Side-chain substitutions in a minibinder against the Pelle death domain

A methionine in a loop between helices marked this site on the death domain of Pelle from Drosophila melanogaster. Leucines and a tyrosine extended the nonpolar surface, and charged side chains and backbone groups offered polar partners. All structures and outcomes here reflect how a computer model saw the interface, and none was measured in a laboratory.

Target sequence: GSHMSHLDNTMAIRLLPLPVRAQLCAHLDALDVWQQLATAVKLYPDQVEQISSQKQRGRSASNEFLNIWGGQYNHTVQTLFALFKKLKLHNAMRLIKDYVSEDLHKYI

Starting binder: SEENMTPAERRAARRALRKYGRVYVLLVRARRSNDPAAKAEARRKAREVVEELKRFPQYREHAQFLERQIRRA

Computed backbone of the complex, before any changes:
Amino acid sequence: GSHMSHLDNTMAIRLLPLPVRAQLCAHLDALDVWQQLATAVKLYPDQVEQISSQKQRGRSASNEFLNIWGGQYNHTVQTLFALFKKLKLHNAMRLIKDYVSEDLHKYI
Amino acid sequence: SEENMTPAERRAARRALRKYGRVYVLLVRARRSNDPAAKAEARRKAREVVEELKRFPQYREHAQFLERQIRRA
Repeated sequence: GSHMSHLDNTMAIRLLPLPVRAQLCAHLDALDVWQQLATAVKLYPDQVEQISSQKQRGRSASNEFLNIWGGQYNHTVQTLFALFKKLKLHNAMRLIKDYVSEDLHKYI
Repeated sequence: SEENMTPAERRAARRALRKYGRVYVLLVRARRSNDPAAKAEARRKAREVVEELKRFPQYREHAQFLERQIRRA
């Protein structure tokens, strides 16, 4: 349908291939930028605490961010790419660029 | 539902998901090319992966998304 045609052509963050997601999370964790990501998308305090708790347990904070924010309906690789652009995370953009839809180029 | 899978089923599911990632990139590259043979081969491989993904309920969305990518002109 017309409402869904644009979203139908974009990859939801939950559909990102695992090797790419793992590489992305390793990169973002090395930069230690999960708090900047959480702030930029205005996560609620309990969501921020959830990420912090997972990090304290030795787990990837970036992966938990993607679980919480990227698991929300309508968040796509395109919206993730735009978030990285806003935060000037250029290497993160490069890691996911192949999974951004052809239509994203008119929003960059 | 993943907790109810045998180890062999879990391995098959992971293989299907890896193939999904690879074939998506092939489709995008073929779509951007002017090579009809590359487009046809990418679509053929993607259809095989769609059927493999359909065996696993947790990958229903992946299969549906890949089907849409195959149909794009």

In the starting binder's first helix, Leu17 lay against target Leu18, Tyr20 hydrogen-bonded to the backbone of target Leu15, Tyr24 covered target Met11 and Tyr99, and Val25 also met that tyrosine. In its third helix, Glu61 formed a salt bridge with target Arg14, His62 touched target Leu15, Phe65 rested on target Thr10, Met11 and Leu15, and Arg68 hydrogen-bonded to the backbone of target Asp8. Arg72, in the following loop, reached target Asn9. Every substitution was made in the binder and judged against the parent, the best design up to that point.

Trial 1 combined Tyr20Asp with Phe65Tyr and ranked far worse. The variant could not be placed on the target with confidence. Aspartate may have been too short to reach the backbone of target Leu15, or the added hydroxyl at position 65 may have suited its largely nonpolar surroundings poorly, but the effects could not be separated.

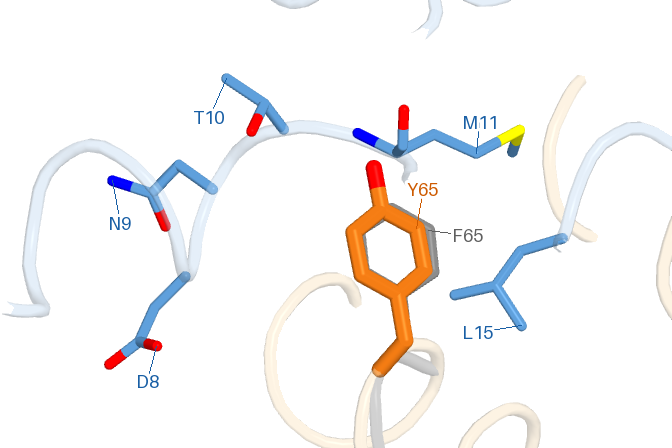
Phe65Tyr laid onto the parent's pose, with the old side chain gray, the new one orange, and target Asp8, Asn9, Thr10, Met11 and Leu15 blue. In every panel, a dashed line is a polar contact in that particular model; some don't hold up in repeat predictions, and the text doesn't count them.

Arg31Lys, in trial 2, was predicted to be tolerated without gain, so the parent stayed. Neither side chain made a consistent target contact from this first-helix position, and the positive charge was preserved.

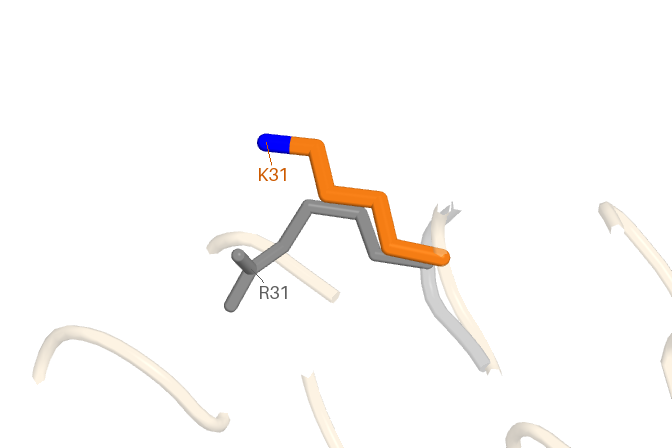
Arg31Lys, with the old binder laid onto the new pose and no target residue near enough to draw.

In trial 3, Val25Pro came out ahead in the prediction and was carried forward. Valine had touched target Tyr99, whereas proline lay against Asp98 as well. The backbone of binder Gly21 gained a hydrogen bond to target Tyr99, and binder Arg32 gained one to target His105. Proline often disturbs a helix, but here its compact ring may have let the first helix settle closer.

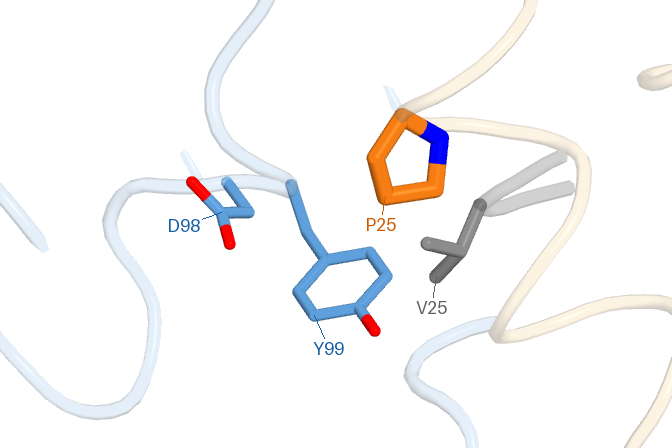
Val25Pro beside target Asp98 and Tyr99.

Trial 4, Leu17Ser, ranked far better and gave the next parent. A nonpolar contact with target Leu18 gave way to a hydrogen bond to that residue's backbone. Binder Tyr59 now lay against the same leucine, while binder Arg32 lost its bond to target His105. The site appeared to reward a polar partner for this backbone.

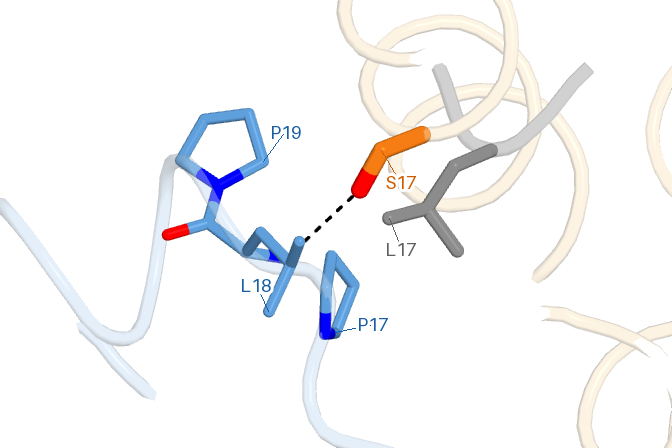
Leu17Ser near target Pro17, Leu18 and Pro19.

Tyr20Trp was predicted to weaken binding in trial 5 and was set aside. Tryptophan kept tyrosine's hydrogen bond to the target Leu15 backbone and its contact with target Pro17, and also reached target Met11. Binder Ser17 gained packing against target Leu18, but binder Tyr59 lost it, and a salt bridge from binder Arg72 to target Asp103 disappeared. Those losses may have outweighed the broader ring's added contact.

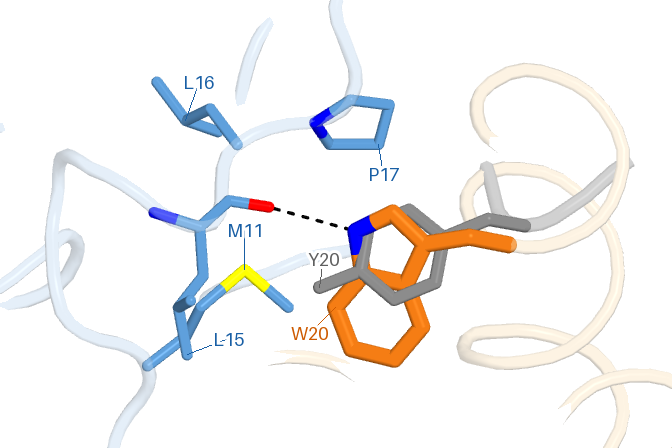
Tyr20Trp with target Met11, Leu15, Leu16 and Pro17.

Trial 6 introduced Gln69Asn, which ranked about level with the parent and was not kept. This third-helix glutamine had only grazed target Asp8 and Asn9, and the shorter amide still brushed Asn9, so little seemed to be at stake.

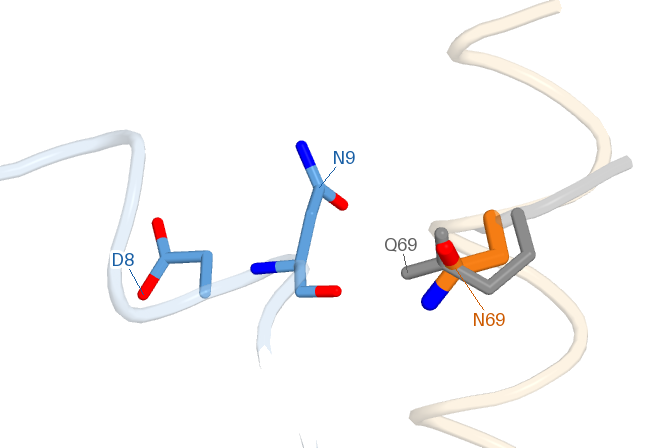
Gln69Asn near target Asp8 and Asn9.

In trial 7, Tyr24Val was predicted to be severely damaging. Valine still met target Tyr99 but no longer reached Met11. Binder Phe65 also lost contact with target Thr10, and binder Arg68 lost its bond to the target Asp8 backbone. A short, branched side chain apparently could not span the surface that the ring had covered.

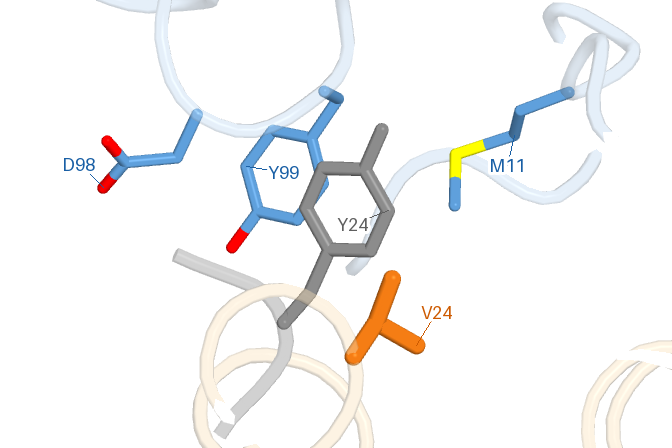
Tyr24Val with target Met11, Asp98 and Tyr99.

Phe65Thr came out far behind in the prediction for trial 8. Threonine retained target Leu15 but gave up Thr10 and Met11, and the binder shifted on the target. Binder Arg68 lost its backbone hydrogen bond, and binder Arg72 traded its salt bridge for contact with target Asp8. The phenyl ring had probably helped to seat the third helix.

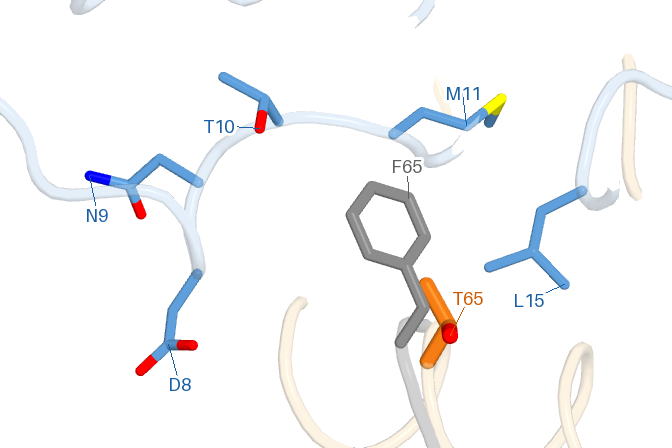
Phe65Thr with target Asp8, Asn9, Thr10, Met11 and Leu15.

Trial 9, Tyr24Glu, ranked far worse. Glutamate touched target Met11 but lost Tyr99, the binder moved, and the polar links from binder Arg68 and Arg72 to target Asp8 and Asp103 broke. A carboxylate was probably a poor replacement for an aromatic face, particularly near the acidic target Asp98.

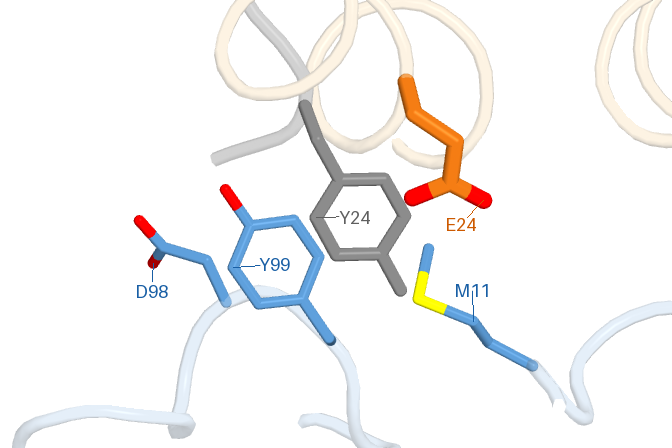
Tyr24Glu beside target Met11, Asp98 and Tyr99.

In trial 10, Gly21Leu was predicted to weaken binding greatly. The glycine backbone had hydrogen-bonded to target Tyr99, and with leucine no reliable arrangement of the complex emerged. The first helix likely approached too closely here to leave room for a bulky side chain.

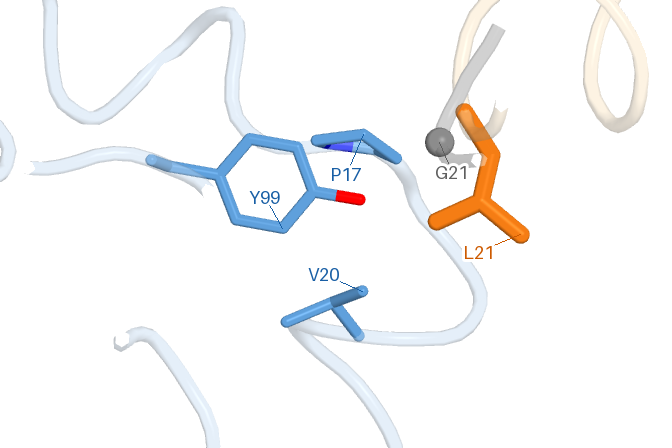
Gly21Leu with target Pro17, Val20 and Tyr99.

Arg32Phe, in trial 11, fell far behind the parent in the prediction. Arginine had formed a salt bridge with target Glu102, whereas phenylalanine leaned on target His105. The bridge from binder Arg72 to target Asp103 also went. Aromatic contact seemed unable to replace charge pairing at this acidic part of the site.

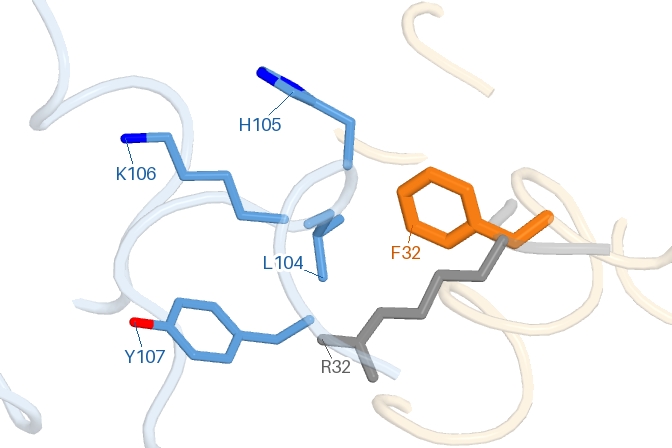
Arg32Phe, with the old binder laid onto the new pose, near target Leu104, His105, Lys106 and Tyr107.

Trial 12 tested Phe65Asn, which ranked far worse. Like threonine, asparagine held only target Leu15, and the polar links from binder Arg68 and Arg72 to target Asp8 and Asp103 were lost. A small polar side chain presumably left too much of the surface around target Met11 uncovered.

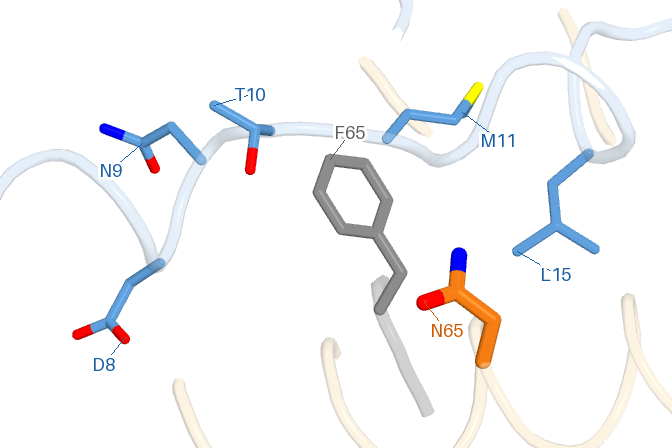
Phe65Asn near target Asp8, Asn9, Thr10, Met11 and Leu15.

In trial 13, Phe65Leu ranked worse, though by less than threonine or asparagine had. Leucine kept target Met11 and Leu15 but missed Thr10. Binder Glu61 lost its packing against target Arg14, binder Arg68 lost its backbone bond, and binder Arg72 exchanged its salt bridge for a hydrogen bond to target Asn9. The series suggested that both nonpolar character and the ring's breadth mattered.

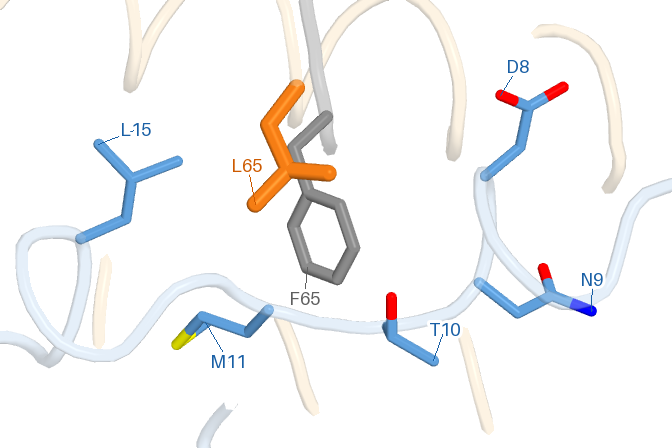
Phe65Leu beside target Asp8, Asn9, Thr10, Met11 and Leu15.

Glu61Val was predicted to be damaging in trial 14. Valine maintained contact with target Leu15 but lost both the packing and the salt bridge with target Arg14. Binder Tyr20 gained packing against target Leu15, which apparently did not make up for the missing charge pair.

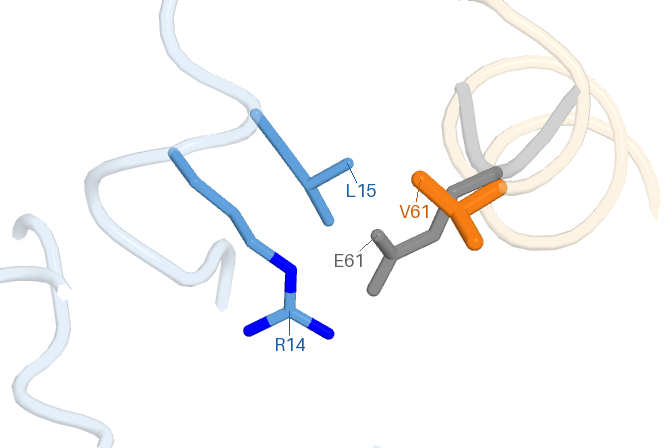
Glu61Val with target Arg14 and Leu15.

Trial 15, His62Leu, came out behind in the prediction. Both side chains lay against target Leu15, and binder Ser17 even gained packing against target Leu18, so the contacts did not explain the result.

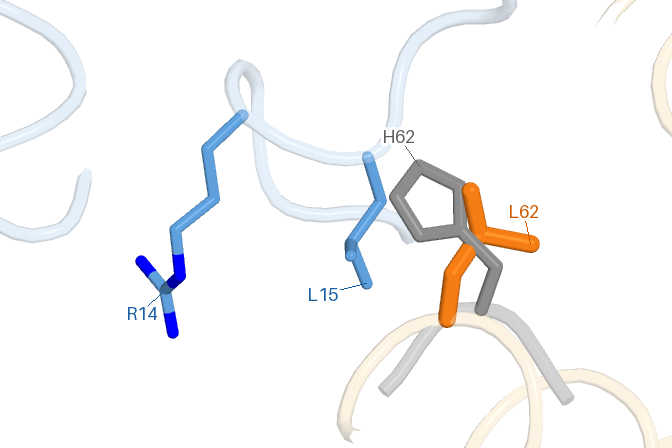
His62Leu beside target Arg14 and Leu15.

Trial 16 paired Ser17Gln with Tyr20Trp, a combination predicted to be advantageous, and both passed into the new parent. Glutamine preserved the hydrogen bond to the target Leu18 backbone and also lay against that residue. Tryptophan again added target Met11 to the contacts tyrosine had made, and binder Arg72 lost its bridge to target Asp103. Because Tyr20Trp alone had ranked worse, glutamine made the difference in this background, perhaps through its longer reach. Glutamine without tryptophan was not tested.

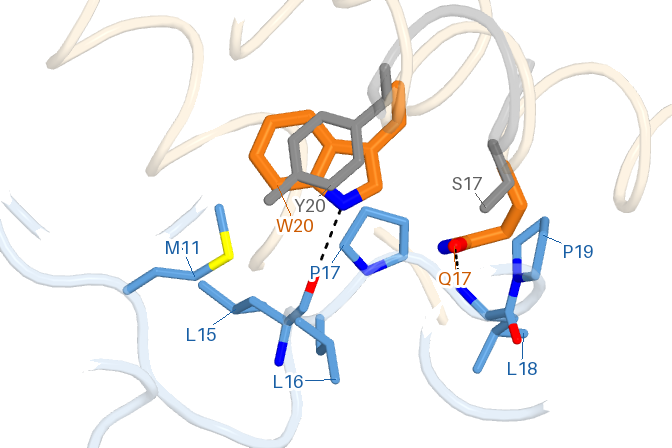
Ser17Gln and Tyr20Trp with target Met11, Leu15, Leu16, Pro17, Leu18 and Pro19.

In trial 17, Tyr24Phe was predicted to be tolerated, ranking about the same, and the parent kept its tyrosine. Phenylalanine covered target Met11 and Tyr99 just as tyrosine had. Taken with the valine and glutamate variants, this suggested that the ring mattered and the hydroxyl added little.

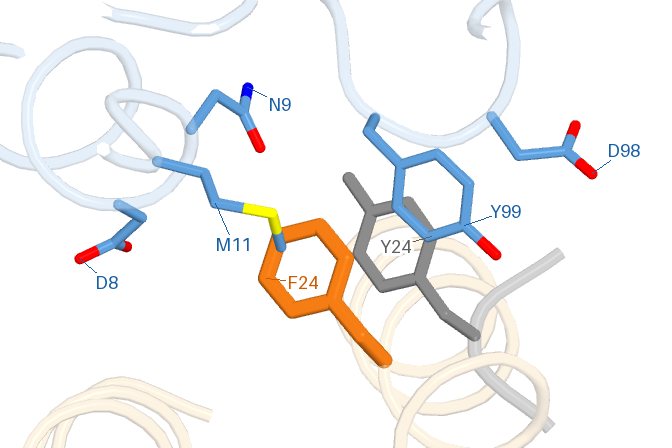
Tyr24Phe with target Asp8, Asn9, Met11, Asp98 and Tyr99.

Trial 18 combined Gln17Thr with Arg72Pro and ranked far worse. Neither new residue held a lasting target contact, so the hydrogen bond and packing at target Leu18 vanished along with the contact at target Asn9, and the binder shifted. Either substitution, or both, could have been responsible.

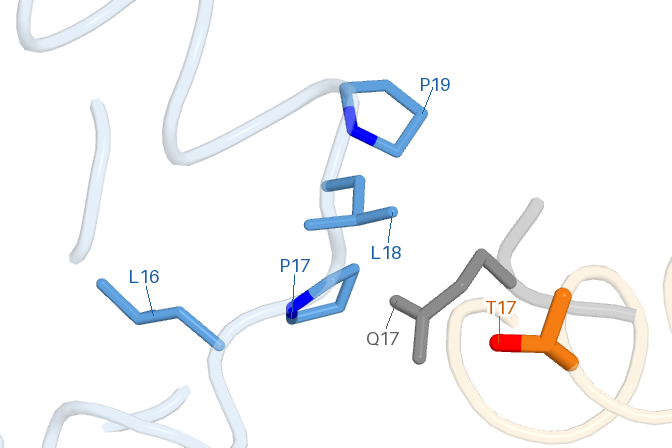
Gln17Thr near target Leu16, Pro17, Leu18 and Pro19.

The best design overall came from trial 16. It differed from the start by Leu17Gln, Tyr20Trp and Val25Pro, ranked far better than the start, and had a confidently predicted interface.

Final binder: SEENMTPAERRAARRAQRKWGRVYPLLVRARRSNDPAAKAEARRKAREVVEELKRFPQYREHAQFLERQIRRA

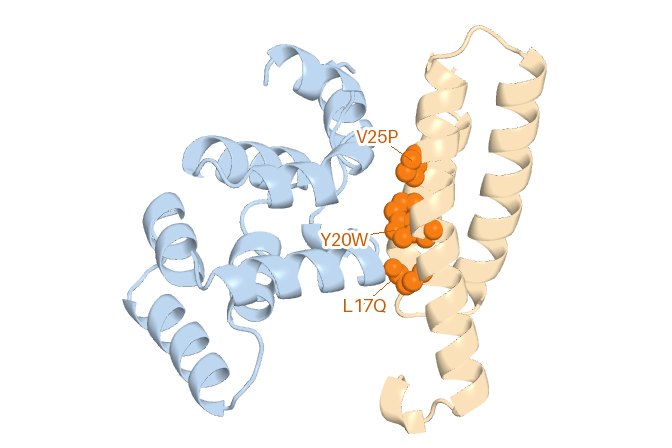
The whole final complex, with the target pale blue, the binder pale orange and side chains that differ from the start as orange spheres.

The predictions favored aromatic rings around target Met11: phenylalanine at binder position 65, which also covered target Leu15, and tyrosine or phenylalanine at 24, which also reached target Tyr99. Near that tyrosine, they preferred glycine at binder position 21 and proline at 25. They rewarded side chains that hydrogen-bonded to the target backbone at Leu18 and Leu15, best supplied by binder Gln17 and Trp20 together. Binder Glu61 and Arg32 were favored as charge partners for target Arg14 and Glu102, and histidine was preferred to leucine at binder position 62, while conservative changes at 31 and 69 made little difference. The predictions argued against nonaromatic residues at binder positions 24 and 65, bulk at 21, and nonpolar replacements for the charges at 32 and 61.